The target is a gas vesicle protein from Pseudomonas, possibly a single domain of it. Its binding site is largely hydrophobic, comprising helical residues W10, L11, R14, L15 and L18, loop residues T22, L24 and E25, and strand residues F26 and L120.

Target sequence: MVWHGRQTDWLLQRLVQLVNNTELEFGITLTVDAGLISGQLISGKHYFKTMAEAFGGGSADETQEIRDAFKSLWLDEDEGGSPPVQFIHLKNARFFIGGQLEPHGVLWRGTIASVTGFNLGELVA

Starting nanobody: QVQLQESGGGLVQAGGSLRLSCAASGSITSDNIMGWYRQAPGKQREFVAISLQNLRLYAGSVKGRFTISRDNAKNTVYLQMNSLEPEDTAVYYCNVLKGGEDYWGQGTQVTVSA

Co-folded model of the target and the binder:
């Protein structure tokens, strides 16, 4: 009998746990279904803070409600210290598709389970 | 199974330096995370530094003062600690992640006097 449960790279999980529990970030390239994605590995907390800041450029009440919603999400992400991490976050993420690296980086969130391989360092053009 | 033995701890005055060593039994490669953590009395164990391939990462509190290095021929990881401060006082633990399992040394005491 062959167990076909979801396989997760324990080394990548540890690296994600590390950035989630510290202020660290570093370059990484992930192999995913669409191809390669290259960027800086960041914490979930950093990801949601950056999203909140992107929507919170002003002090309008509507902008503050969006900021507060994202802040709530980052607090939830930070509280679960026991279960294995399931998500991975990049900043300045760029897909490499068809021999070309996308010209602009974005924030990116995915599941660790959807990563089929990785290497340290960002792709360079 | 990996067994880890730390050495190099001791008492040093503020501003001084120490070099910690951690010898590992068994086969450790550059694809294994090796690192250092520390625990002061009454506090949680905290990350200090890790080494994985060419990646070297440090806690912000040891910024530019500590350097992690490895000697693969000796199966040993080092922590060079410069410009030591009293708040660096802790038990320092060597850690290796191999095969999804964490291995820890017994710890070595570092005490930095004012």
């Amino acid at each position: 009998m062959v167990w076909h449960g979801r396989q997760t790279d324990w080394l990548l999980q540890r690296l994600v746990q590390l950035v989630n529990n510290t202020e660290l970030e570093f370059g990484i390239t992930l192999t995913v279904d669409a191809g390669l994605i290259s960027g800086q590995l960041i914490s979930g907390k950093h990801y949601f803070k950056t999203m909140a800041e992107a929507f919170g450029g002003g002090s309008a009440d509507e902008t503050q409600e969006i900021r507060d919603a994202f802040k709530s999400l980052w607090l939830d992400e930070d509280e679960g210290g026991s279960p294995p991490v399931q998500f991975i976050h990049l900043k300045n993420a760029r897909f490499f598709i068809g021999g070309q690296l996308e010209p602009h980086g974005v924030l990116w969130r995915g599941t660790i389970a959807s990563v089929t391989g990785f290497n340290l360092g960002e792709l360079v053009a | 199974q990996v067994q880890l033995q730390e050495s190099g701890g001791g008492l040093v005055q503020a501003g001084g330096s120490l070099r910690l060593s951690c010898a590992a039994s068994g086969s450790i490669t550059s694809d294994n995370i090796m690192g250092w953590y520390r625990q002061a009395p009454g506090k949680q164990r905290e990350f200090v530094a890790i080494s994985l391939q060419n990646l070297r990462l440090y806690a912000g509190s040891v910024k530019g003062r500590f350097t992690i290095s490895r000697d693969n021929a000796k199966n040993t990881v080092y922590l060079q600690m410069n410009s030591l401060e009293p708040e660096d006082t802790a038990v320092y633990y060597c850690n290796v992640l191999k095969g999804g399992e964490d291995y820890w040394g017994q710890g070595t005491q570092v005490t930095v006097s004012a």

Numbering runs sequentially along each chain, without an antibody scheme. All structures and binding outcomes here are computed predictions rather than measurements. Each variant is built on, and compared with, the best design so far, termed the reference.

Initially, the binder's CDR2 residues I50, L52, Q53, L55 and L57, with framework F47, cover the target's leucines, T22 and F26. CDR1 I33 meets L11. In CDR3, L97 lies against W10 and R14, and D102 forms a salt bridge with R14.

T29S/I33M brings a predicted gain in complex formation. Binder position 29 makes no stable contact with either side chain, while position 33 shifts from the target's L11 to R14. Flexible methionine may suit the aliphatic stem of that arginine, although the substitutions are not tested separately. Both enter the reference.

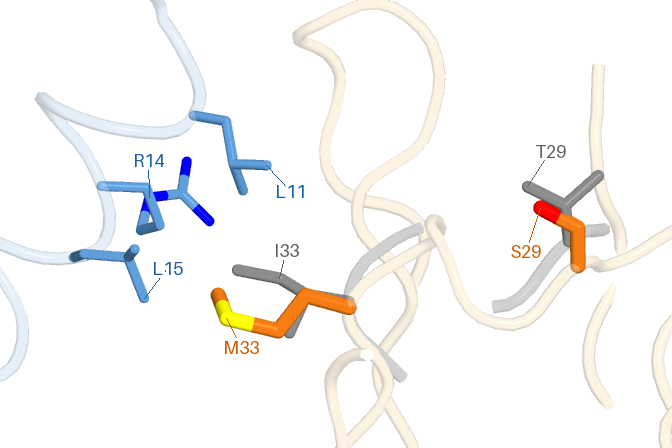
T29S/I33M near target L11, R14 and L15, with old side chains in gray, new ones in orange and target residues in blue. Each close-up shows one of several predicted models, with close polar atoms joined by dashes; the description keeps to bonds found in a majority of the models.

L57Q improves predicted binding and is carried forward. Like leucine, the CDR2 glutamine rests on the target's L24 and F26, so the contacts do not explain the gain. Its methylenes may preserve the packing while its amide better tolerates solvent.

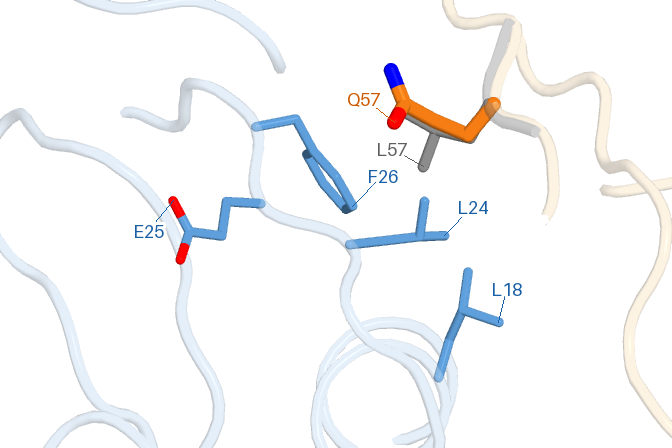
L57Q with target L18, L24, E25 and F26.

The D31Y/Q53R variant is predicted to fall far short of the reference, and no reliable complex emerges. Binder D31 only grazes the target's L11, whereas Q53 lies against L120. Added bulk in CDR1 or a charge beside that leucine could be responsible.

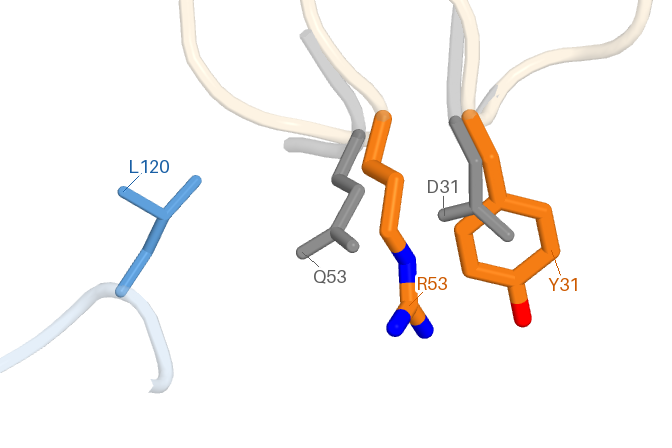
D31Y/Q53R overlaid on the earlier pose, with target L120.

Prediction places R56I/L97F/G100P above the reference. In CDR3, F97 keeps the target's W10 and R14 and adds L11, while P100 settles against W10, which glycine scarcely reached. Binder D102 now also packs against R14; position 56 remains without stable contact. The aromatic and proline rings plausibly cover the helix better, but individual contributions are unresolved. All three substitutions are retained.

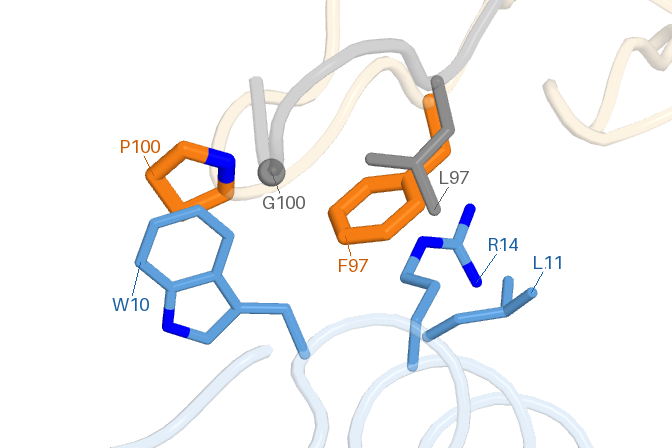
L97F/G100P with target W10, L11 and R14.

L55F/Y58D/D102T causes a large predicted loss, leaving the binding mode uncertain. In the reference, binder L55 spans the target's F26 and L120, Y58 brushes L24, and D102 pairs with R14. Threonine cannot supply that salt bridge and phenylalanine may crowd the strands, but neither effect is isolated.

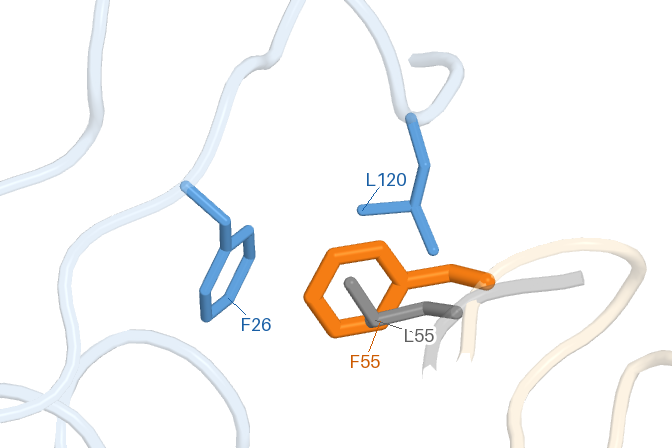
L55F with target F26 and L120.

L55N/Y58L/G99K greatly weakens predicted binding, with no dependable pose. Asparagine places a polar amide where binder L55 covered the target's F26 and L120, a plausible cost. Binder Y58 and G99 had only marginal contacts, with L24 and W10 respectively, yet their replacement may also contribute.

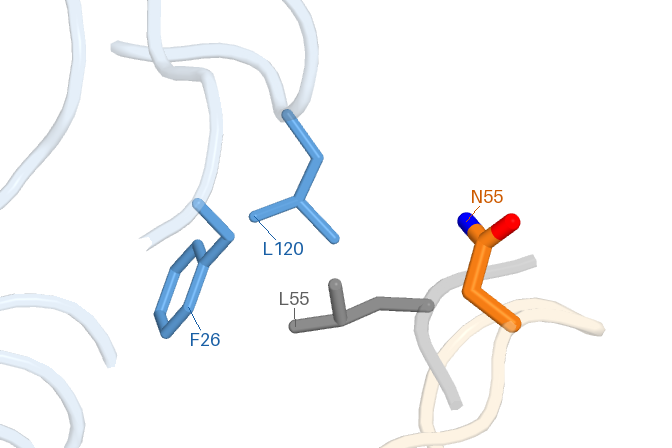
L55N overlaid on the earlier pose, with target F26 and L120.

The Q53L/Y58R/G99R variant's modelled binding lies far below that of the reference, and its placement is unresolved. Leucine should be chemically compatible with the target's L120, the partner of binder Q53, though its shape differs. The arginines add positive charge near a site already bearing R14. Either change could matter.

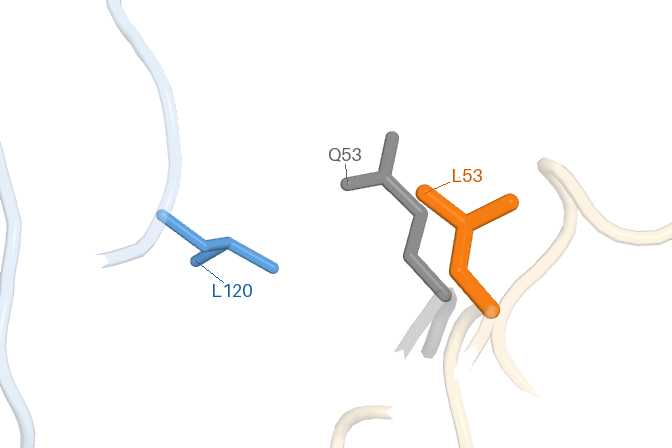
Q53L/Y58R/G99R overlaid on the earlier pose, with target L120.

Modelling ranks I50E below the reference. The CDR2 isoleucine sits against the target's L18, which glutamate hardly touches. Binder M33 gains contacts with L11 and L15, but these apparently do not compensate for putting a carboxylate beside a hydrophobic helix face.

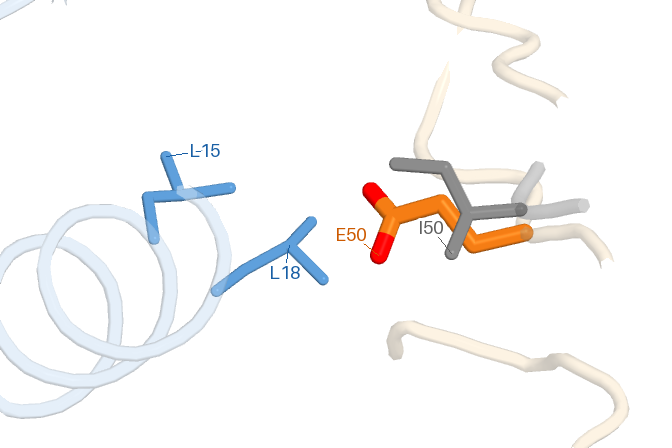
I50E with target L15 and L18.

For L52T, the predicted consequence is a large loss. Binder L52 bridges the target's L11, L15 and L120, and the shorter, more polar threonine barely reaches any of them. Packing of binder Q53 on L120 and of D102 on R14 also disappears, suggesting that this leucine seats the wider interface.

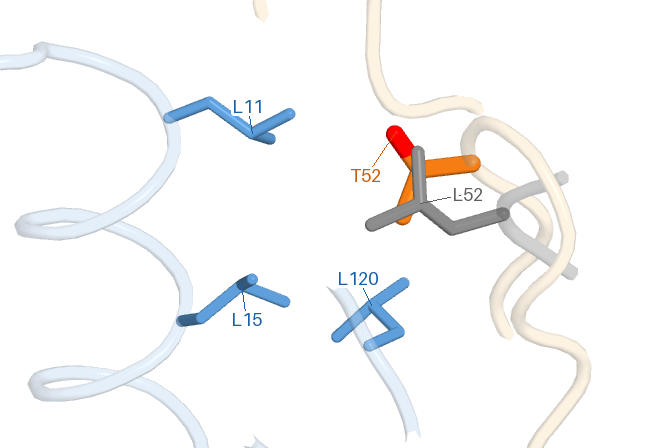
L52T with target L11, L15 and L120.

D102E has essentially no effect on predicted binding, and the reference keeps aspartate. Glutamate preserves the salt bridge with the target's R14 but not the accompanying packing. The charge thus appears more important than side-chain length.

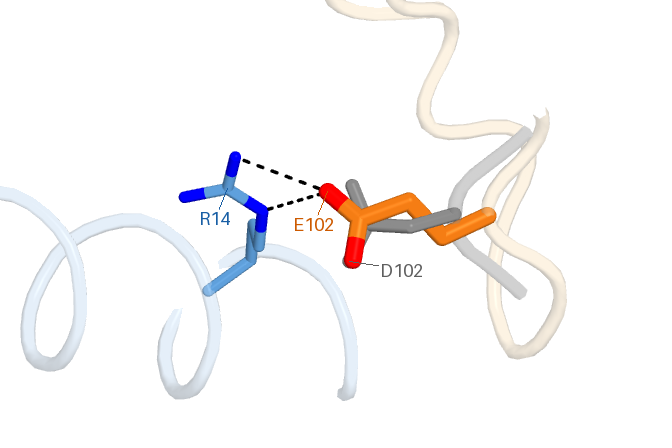
D102E with target R14.

The L55P variant is expected to bind far less well than the reference, and yields no credible pose. This substitution alone removes the leucine spanning the target's F26 and L120. Proline has less reach and may also distort the CDR2 backbone.

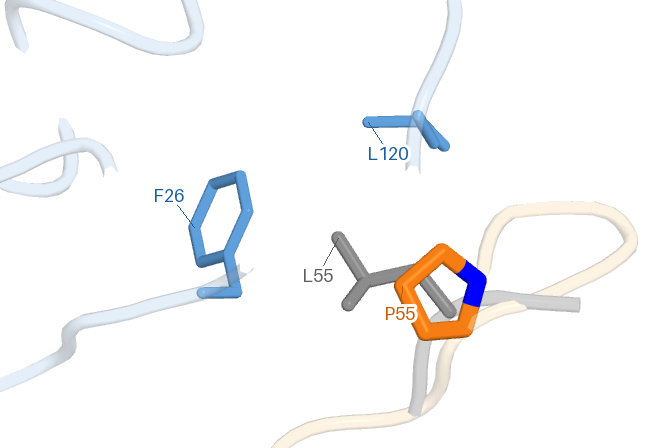
L55P overlaid on the earlier pose, with target F26 and L120.

Computation places L52K far below the reference, without a trustworthy complex. Lysine would bring a charge among the target's L11, L15 and L120. Together with the threonine result, this suggests that binder position 52 needs both sufficient size and nonpolar character.

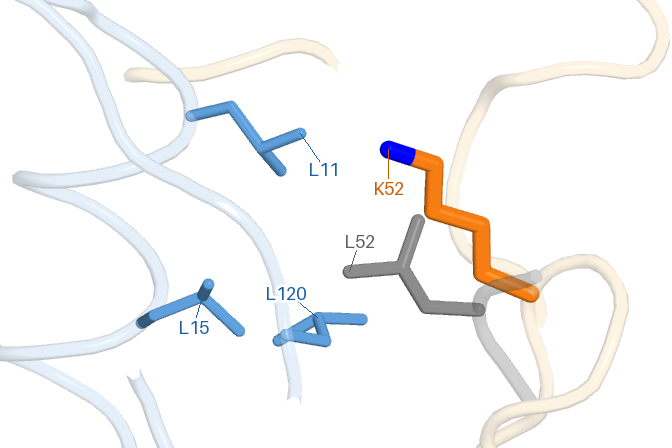
L52K overlaid on the earlier pose, with target L11, L15 and L120.

M33L/Y58K/F97L produces a predicted loss in complex formation. The partners are unchanged: binder L33 meets the target's R14, K58 skims L24, and L97 touches W10, L11 and R14. Binder D102 loses its packing on R14, but D102E tolerates that loss, so the contacts offer little explanation. Leucine may simply cover the helix less fully than phenylalanine.

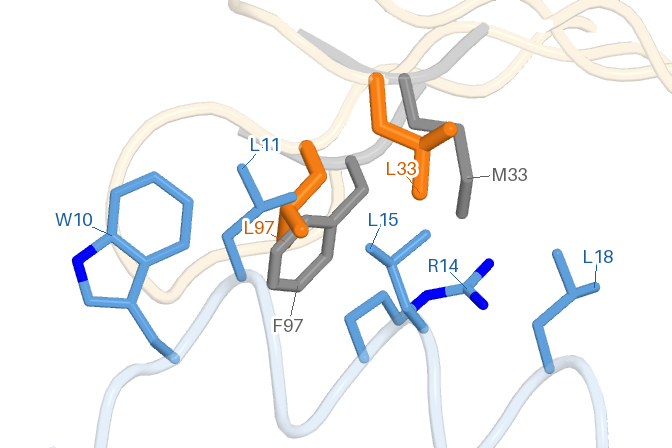
M33L/F97L with target W10, L11, R14, L15 and L18.

L55I weakens predicted binding. Isoleucine retains the target's L120 but loses F26. Since the two isomers are similarly hydrophobic, shape is the likely cause, with branching nearer the backbone preventing contact with both strand residues.

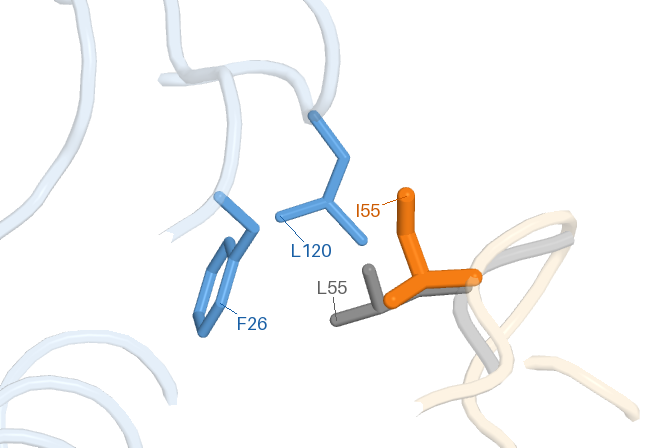
L55I with target F26 and L120.

The L52S/L55Y/Q57R variant greatly underperforms the reference in prediction, and no pose is well supported. Small, polar serine replaces the binder leucine contacting the target's L11, L15 and L120, while tyrosine and arginine alter the packing residues facing F26, L120 and L24. The single substitutions make positions 52 and 55 likely contributors, without apportioning the loss.

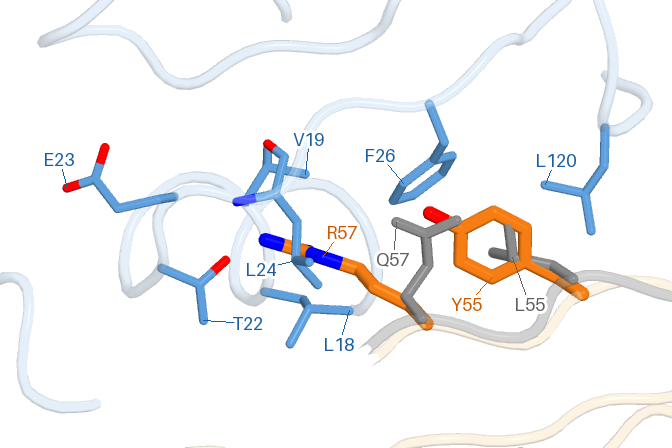
L55Y/Q57R overlaid on the earlier pose, with target L18, V19, T22, E23, L24, F26 and L120.

Modelling places D31G about level with the reference, which stays unchanged. Both residues only graze the target's L11, suggesting that this CDR1 side chain contributes little.

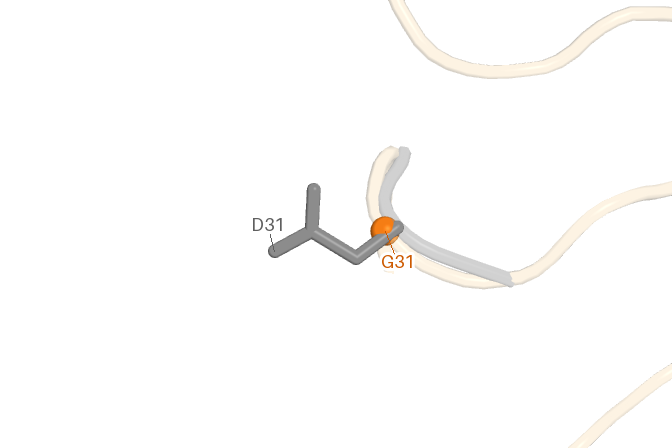
D31G, with no target residue close enough to be drawn.

The best design is therefore T29S/I33M/R56I/L57Q/L97F/G100P. Its predicted binding is far better than that of the starting nanobody, although confidence in the modelled interface is moderate.

Final sequence: QVQLQESGGGLVQAGGSLRLSCAASGSISSDNMMGWYRQAPGKQREFVAISLQNLIQYAGSVKGRFTISRDNAKNTVYLQMNSLEPEDTAVYYCNVFKGPEDYWGQGTQVTVSA

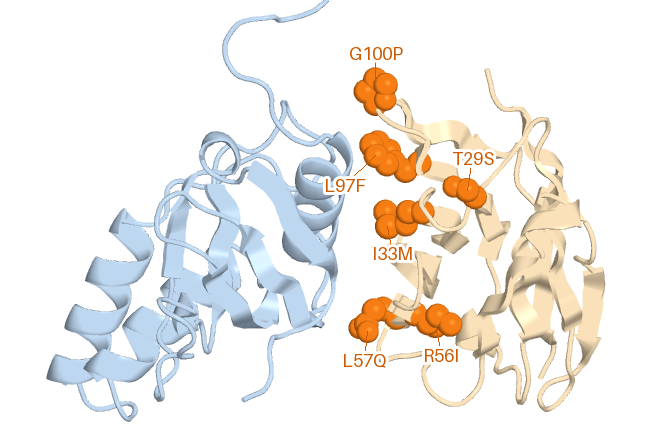
The final complex, with the target in pale blue, the binder in pale orange and side chains differing from the start as orange spheres.

Against this target, the predictions favor a closely fitted hydrophobic CDR2: leucine at binder position 52 for the target's L11, L15 and L120, leucine at 55 for F26 and L120, and isoleucine at 50 for L18. Framework F47, never varied, extends this surface over L18, T22 and L24, and glutamine is preferred to leucine at 57. Along the helix, binder M33, F97 and P100 belong to favored combinations that cover W10, L11 and R14. The target's R14 also takes hydrogen bonds from binder Y37 and N95 and a salt bridge from position 102, where either acidic residue serves.

The predictions disfavor charge at binder positions 50 and 52, a smaller polar residue at 52, and proline or even isoleucine at 55. Every variant altering Q53, Y58 or G99 fares worse, but always alongside other substitutions, so keeping them is a precaution rather than a demonstrated requirement.